Designing a nanobody against a Prochlorococcus pili assembly chaperone

The target is a Gram-negative pili assembly chaperone from Prochlorococcus.

Target sequence: MNKSLTISDSLIGSLCREIEYIRHRYKTVTISLQNSKDKILRERLLNEIISLKQRRLELIDISEQFRSKFQSSISKLFLYELCNRPL

Starting nanobody, numbered sequentially along the chain: QVQLQESGGGLVQAGGSLRLSCAASGSIDPIYRMGWYRQAPGKQRELVAHSTNAGRTDYADSVKGRFTISRDNAKNTVYLQMNSLKPEDTAVYYCNAEIYVPSGSVYNYWGQGTQVTVSS

Co-folded model of the target and the binder:
């Protein structure tokens, strides 16, 4: 097989921005939840937390595939590390 | 605390089939990887198959083409369809769930195991 699996740096950059957005949003929602007593707002915040956690897992899975299929790209390693940092 | 409940083991003749199920309960965080390991007496535990939340699967070479893992994310349940069973497949089968938490830690949870015995 001579197939080159090429992932553009712009795609990797977009995924990095997405995980950074998830991290920032998770922090914001968590603080809002701690300060909120309104039942409807709390439900929406909890649902968003669930969605953020699920999307992070999708990005983790993507980053694991990149590591297994593509050697030692700084961009791919960076994505992997960003996804594995605490939220 | 996450709990794993396994079912579907038993005694079967060589060439037969079994379907294992494992349901996870009690998880606050989404489960990244669910799967099956097995251990025969006197041997080390080995991976049989696992599936990620996105459906990416991996199989031990000894079971490829005979076993199929599937996963129902809504029920936090993983299934192992075991076809063309051989006496060498005789083992205790353990369910495993790998969970990422917000702190960045990864926790592994294990079931108590279910016996699969394949007679000649």
């Amino acid at each position: 097989m001579n197939k080159s699996l090429t992932i553009s740096d712009s795609l990797i950059g977009s995924l990095c921005r997405e995980i950074e957005y998830i991290r920032h949003r998770y922090k914001t929602v968590t603080i809002s939840l701690q300060n909120s007593k309104d039942k409807i707002l709390r439900e929406r915040l909890l649902n968003e937390i669930i969605s953020l956690k699920q999307r992070r897992l999708e990005l983790i899975d993507i980053s694991e595939q990149f590591r297994s299929k593509f050697q030692s790209s700084i961009s791919k390693l960076f994505l992997y590390e960003l996804c594995n940092r605490p939220l | 605390q996450v709990q794993l409940q396994e079912s579907g083991g038993g005694l079967v003749q060589a060439g037969g089939s079994l379907r294992l199920s494992c349901a996870a309960s009690g998880s606050i965080d989404p489960i990244y990887r669910m799967g099956w390991y097995r251990q025969a007496p006197g041997k080390q535990r080995e991976l049989v198959a696992h599936s990620t939340n996105a459906g990416r699967t991996d199989y031990a070479d000894s079971v490829k083409g005979r076993f199929t893992i599937s996963r129902d994310n809504a029920k936090n349940t993983v299934y192992l369809q075991m076809n063309s069973l051989k006496p060498e497949d005789t083992a205790v089968y353990y369910c495993n769930a790998e969970i990422y938490v917000p702190s960045g830690s990864v926790y592994n949870y294990w079931g108590q195991g279910t016996q699969v015995t394949v007679s000649s």

Every structure and outcome here comes from computational prediction, and none has been measured in a binding experiment.

1. What does Tyr32Asn do to the starting design, our first template? In the binder's CDR1 loop, Tyr32 rests against target Leu57, Ile60 and Asp61 and hydrogen-bonds to Asp61. The substitution is predicted to weaken binding, so the template stays. The model cannot place this mutant reliably, which leaves its contacts unknown, but a short amide probably cannot cover the two hydrophobic side chains as the ring does.

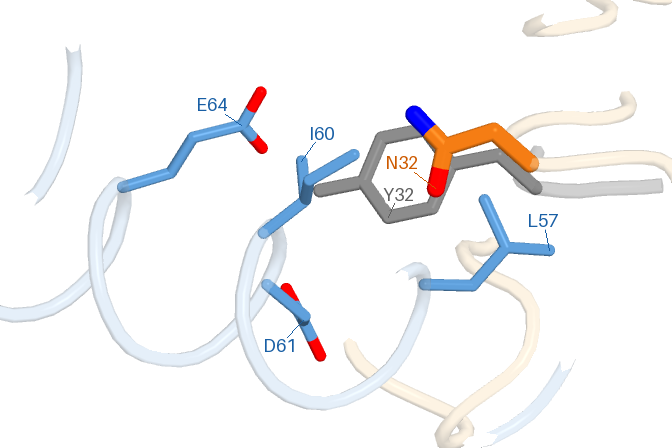
Binder substitution Tyr32Asn, with the old side chain in gray, the new one in orange and target Leu57, Ile60, Asp61 and Glu64 in blue. In every panel, a dashed line is a polar contact in that particular model; the text counts only contacts that most of the models share.

2. How does Pro30Gln fare? Binder Pro30, also in CDR1, lies against target Lys53 and Leu57. Predicted affinity is much lower, and proline stays. No dependable arrangement of the complex emerges. Proline may supply both a compact nonpolar surface and a fixed turn in the loop, and flexible glutamine offers neither.

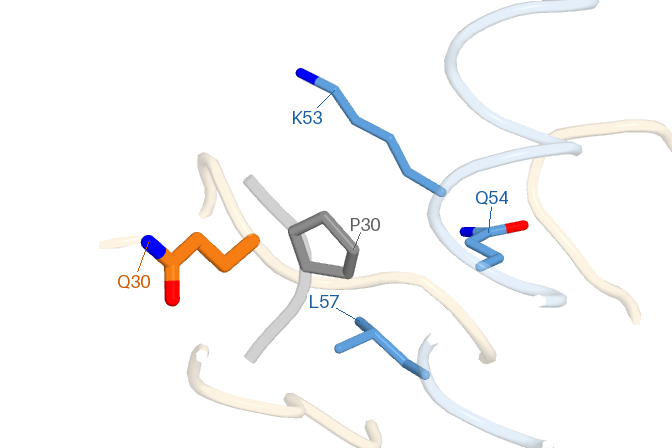
Pro30Gln beside target Lys53, Gln54 and Leu57.

3. What follows from Tyr32Thr? It puts a small, branched alcohol in place of the binder ring that touches target Leu57, Ile60 and Asp61. By the model, this mutant is far less likely to bind, and it is dropped. Its position on the target is uncertain. Threonine retains a hydroxyl but presumably holds it too near the backbone to stand in for tyrosine.

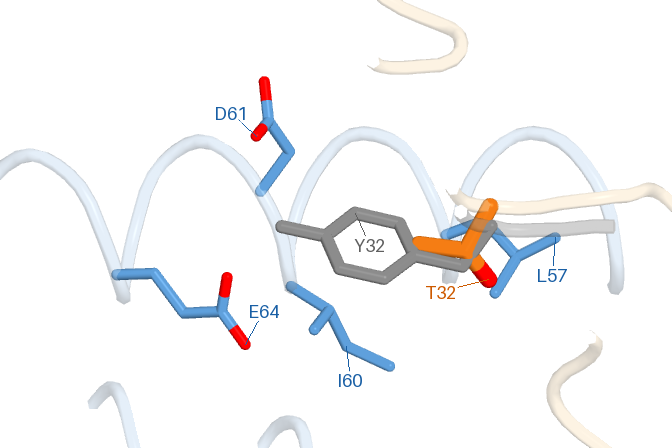
Tyr32Thr with target Leu57, Ile60, Asp61 and Glu64.

4. What happens with Val101Pro in CDR3? Binder Val101 makes a backbone hydrogen bond to target Arg56. The substitution is predicted to strengthen binding, and the mutant becomes the template. Pro101 keeps that bond. Elsewhere, target Glu64 gains packing and a hydrogen bond from binder Tyr32, plus a salt bridge from binder Arg33. Proline restricts backbone rotation, so it may hold the loop in a shape that seats the whole binder better.

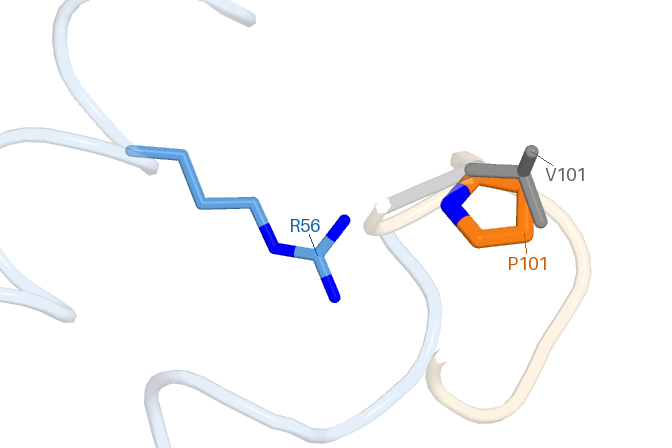
Val101Pro next to target Arg56.

5. How does Pro101Ile compare with this template? Binder Pro101 meets target Arg56 through a backbone hydrogen bond. The change is expected to hurt, so proline remains. Ile101 only grazes target Arg56, binder Tyr100 loses its own backbone bond to that residue, and binder Pro102 no longer rests on target Leu87. Since both valine and isoleucine trail proline, loop shape seems to matter more here than hydrophobic bulk.

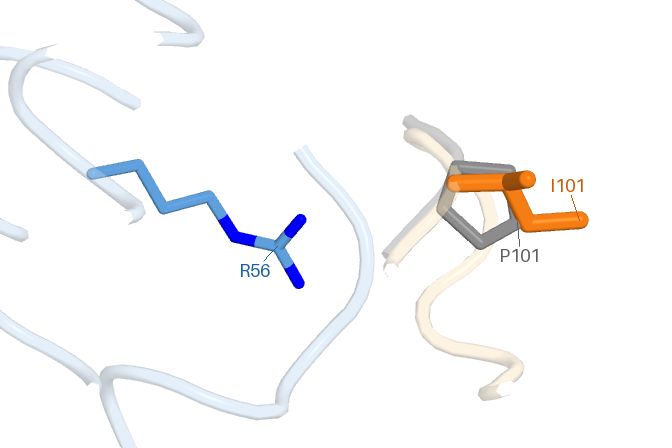
Pro101Ile next to target Arg56.

6. What is the effect of Tyr32Asp? Binder Tyr32 now lies across target Leu57, Ile60, Asp61 and Glu64, hydrogen-bonding to both acids. The substitution is predicted to weaken binding greatly and is discarded. The model finds no trustworthy placement. A likely explanation is that aspartate removes the ring's packing while bringing a negative charge close to two others.

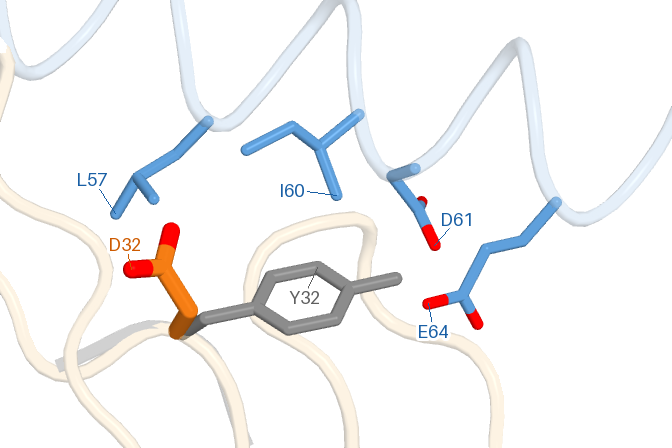
Tyr32Asp overlaid on the template's pose, with target Leu57, Ile60, Asp61 and Glu64.

7. What about Arg56Val in the binder's CDR2? The binder's own Arg56 forms salt bridges with target Asp61 and Glu64 and leans on target Gln65. Predicted affinity is far lower, so arginine is retained. The mutant's placement is too uncertain to read contacts from, but short, uncharged valine cannot form salt bridges, and that loss probably explains the result.

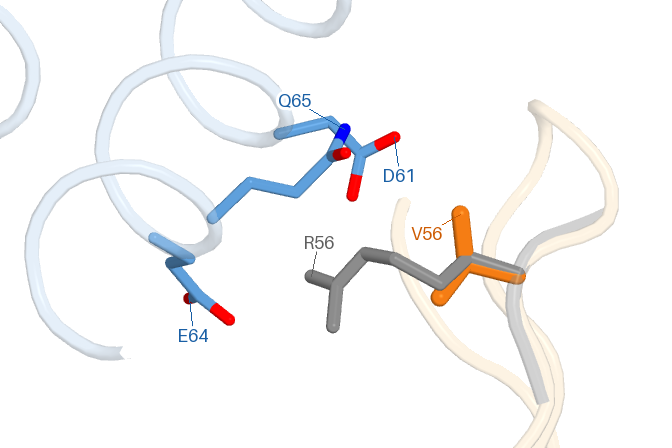
Binder Arg56Val overlaid on the template's pose, with target Asp61, Glu64 and Gln65.

8. What comes of exchanging one positive residue for another with Arg33Lys? Binder Arg33 forms a salt bridge with target Glu64. Predicted affinity is about the same, and the template stands. Lys33 has no consistent partner on the target, and Glu64 also loses its contacts with binder Tyr32 and Arg56. The contacts do not explain why these losses cost so little.

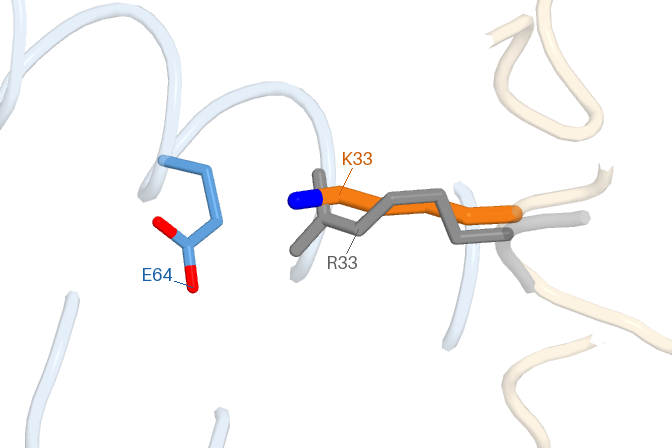
Arg33Lys near target Glu64.

9. How does the design respond to Ile28Asp? Binder Ile28, in CDR1, only brushes target Lys53. This substitution is expected to help, and it joins Pro101 in the template. Asp28 is just as marginally in touch with Lys53. Meanwhile, binder Tyr32 loses its hydrogen bond to target Asp61, and binder Pro102 its packing against target Leu87. These contacts do not account for the gain, though longer-range attraction between aspartate and the lysine is one possibility.

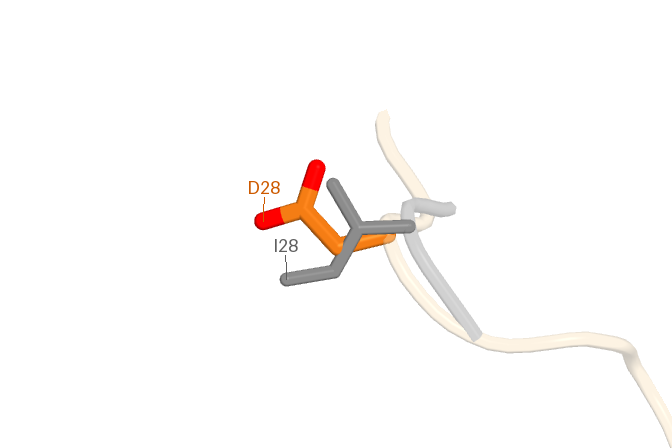
Ile28Asp, with no target residue near enough to be drawn.

10. What does a different ring do in Tyr32His? In the current template, binder Tyr32 covers target Leu57, Ile60, Asp61 and Glu64 and hydrogen-bonds to Glu64. The mutant is less likely to bind, by the model, and is set aside. His32 nevertheless keeps the same partners and the hydrogen bond, and binder Asn53 gains a hydrogen bond to target Gln54. The contacts alone give no reason for the decline; perhaps the smaller, more polar ring covers the hydrophobic patch less well.

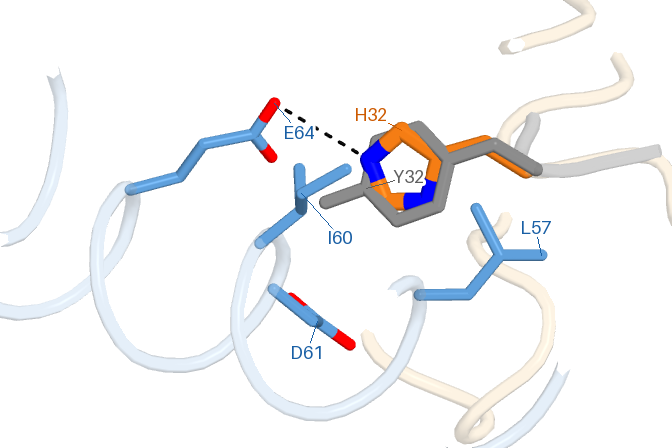
Tyr32His against target Leu57, Ile60, Asp61 and Glu64.

11. Where does Tyr32Ser lead? The binder's tyrosine spans target Leu57, Ile60, Asp61 and Glu64, with a hydrogen bond to the last. Serine is predicted to weaken binding sharply, and the template is unchanged. Ser32 reaches only Leu57. As with threonine, a hydroxyl without the ring appears to be insufficient.

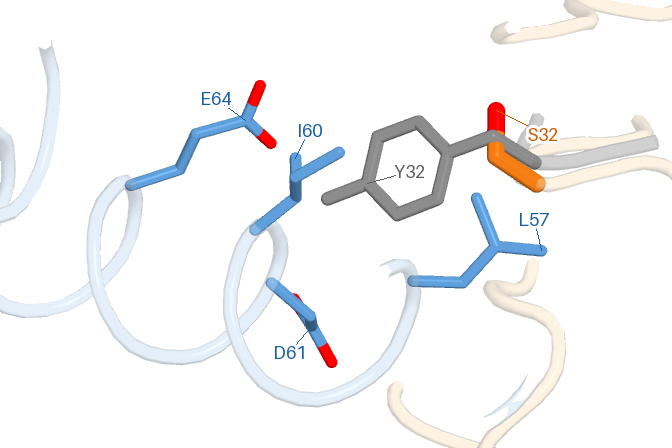
Tyr32Ser with target Leu57, Ile60, Asp61 and Glu64.

12. What does the model make of Tyr32Gly? This removes the binder side chain lying over target Leu57, Ile60, Asp61 and Glu64 and frees the backbone. It is expected to hurt a great deal, so tyrosine stays. Gly32 makes only glancing contact with Leu57. Binder Asn53 gains a hydrogen bond to target Gln54, but binder Tyr100 loses its backbone bond to target Arg56. Lost packing is again the likely cause, perhaps compounded by a looser loop.

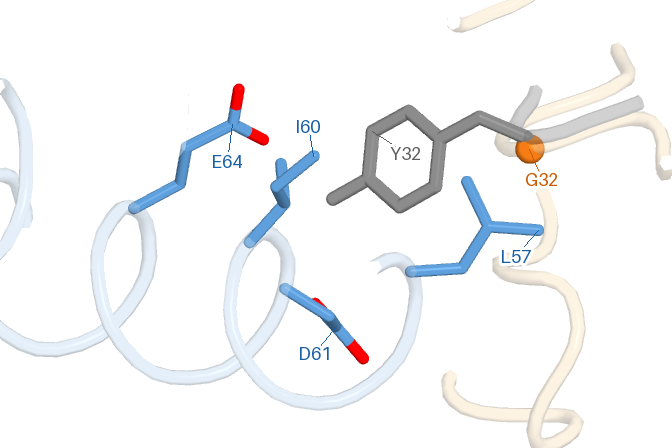
Tyr32Gly facing target Leu57, Ile60, Asp61 and Glu64.

13. How does Tyr100Gln play out in CDR3? Binder Tyr100 sits against target Leu57 and Ile60, and its backbone hydrogen-bonds to target Arg56. Predicted affinity is essentially unchanged, and the substitution is not carried forward. Gln100 keeps the backbone bond and the Ile60 contact but gives up Leu57. Binder Arg56 gains packing against target Asp61, as does binder Pro102 against target Leu87. This ring seems dispensable, possibly because glutamine preserves enough of its interactions.

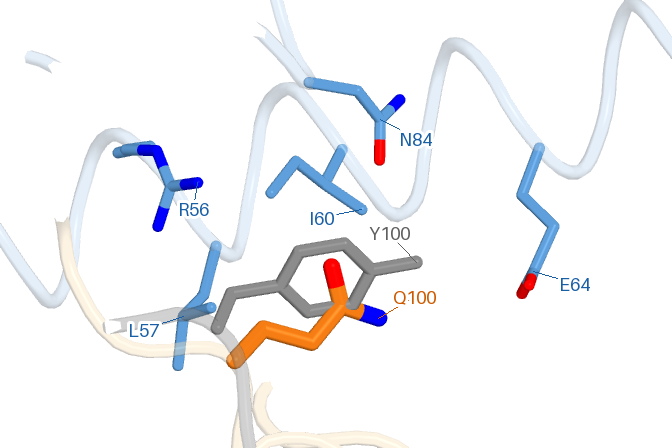
Tyr100Gln among target Arg56, Leu57, Ile60, Glu64 and Asn84.

14. What if the substitution is Tyr100Arg? It replaces the same binder tyrosine, with its packing against target Leu57 and Ile60 and its backbone bond to target Arg56. Predicted affinity is higher, and this mutant becomes the template. Arg100 keeps the backbone bond and Ile60, leaves Leu57, and adds a salt bridge to target Glu64 and a hydrogen bond to target Asn84. Binder Arg56 and Pro102 gain the same packing as in the glutamine mutant, so arginine's charge and reach are the likelier source of the benefit.

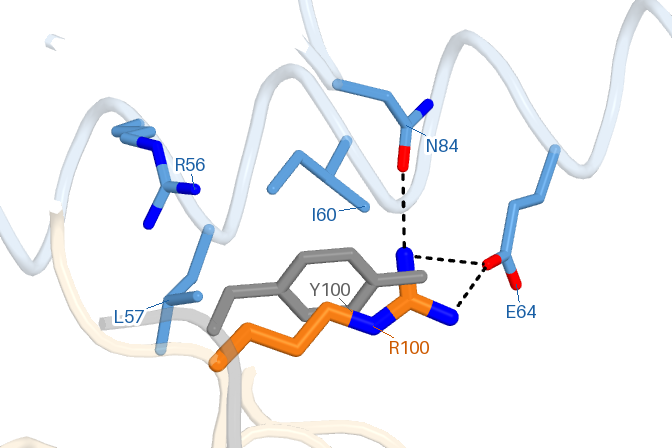
Tyr100Arg among target Arg56, Leu57, Ile60, Glu64 and Asn84.

15. What does adding a hydroxyl through Ala54Ser do? Binder Ala54, in CDR2, scarcely reaches target Asp61. By the model, the mutant is about as likely to bind as the template, which is kept. Ser54 and binder Tyr32 both gain hydrogen bonds to Asp61, while target Glu64 loses its contacts with Tyr32 and its salt bridge with binder Arg33. Gains at one acid may offset losses at the other.

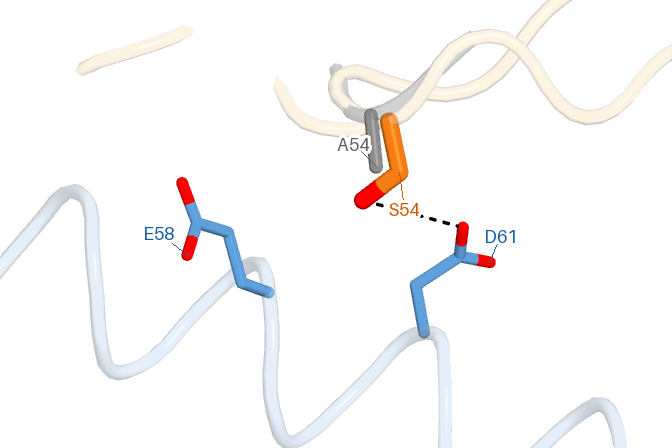
Ala54Ser beside target Glu58 and Asp61.

16. How does Arg33Lys behave now that Asp28 and Arg100 are in the binder? Arg33 still pairs with target Glu64. The substitution is again expected to make little difference, and arginine stays. Lys33 finds no lasting target contact, binder Arg56 loses its bridge to Glu64, and binder Tyr32 regains a hydrogen bond to target Asp61. The same outcome in two templates suggests that the Arg33 bridge is not essential.

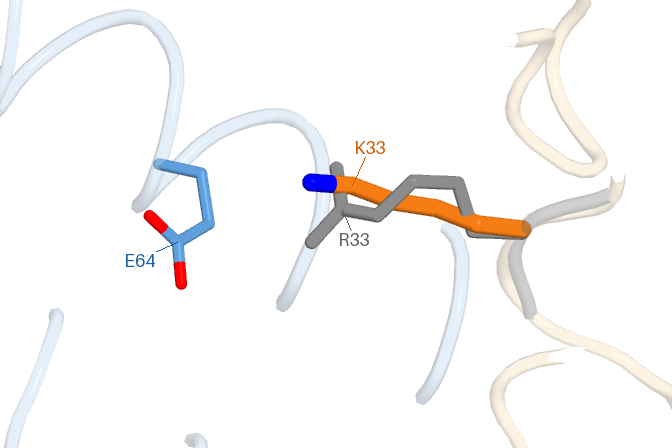
Arg33Lys in the Arg100 template, near target Glu64.

The best design carries Ile28Asp, Tyr100Arg and Val101Pro. Its predicted affinity is far higher than that of the starting nanobody, although confidence in the modelled interface is only moderate.

Final sequence: QVQLQESGGGLVQAGGSLRLSCAASGSDDPIYRMGWYRQAPGKQRELVAHSTNAGRTDYADSVKGRFTISRDNAKNTVYLQMNSLKPEDTAVYYCNAEIRPPSGSVYNYWGQGTQVTVSS

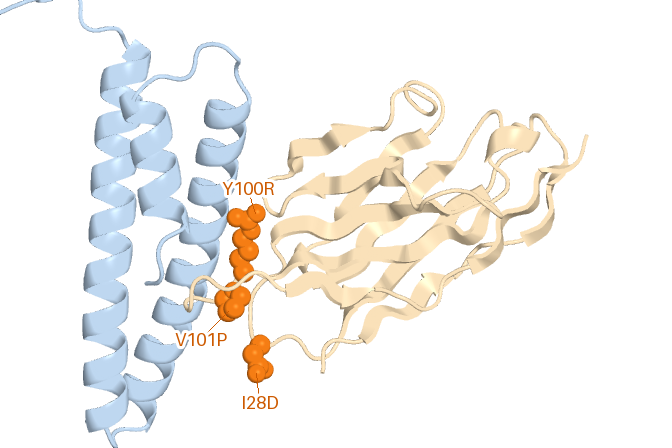
The whole final complex, with the target in pale blue, the binder in pale orange and the side chains that differ from the start as orange spheres.

The predictions favor a binder that covers Leu57 and Ile60 on the target's helical surface and brings positive charge to the neighboring Asp61 and Glu64. Binder position 32 does best with tyrosine, whose large ring and hydroxyl suit this mixed patch. Arginine is favored at binder position 56, where it bridges both acids, and at 100, where it reaches target Glu64 and Asn84. Binder Asp29 pairs with target Lys53 and binder Thr52 bonds to target Asp61, though neither is varied here.

In the binder's loops, the predictions favor proline at 30 and at 101, next to the unvaried Pro102 that meets target Tyr26, Lys53 and Leu87. Aspartate is preferred to isoleucine at binder position 28, while 33 tolerates lysine and 54 tolerates serine. The binder changes to avoid, by the model, are smaller or acidic residues at 32, glutamine at 30, valine at 56 and a branched hydrophobic residue in place of Pro101.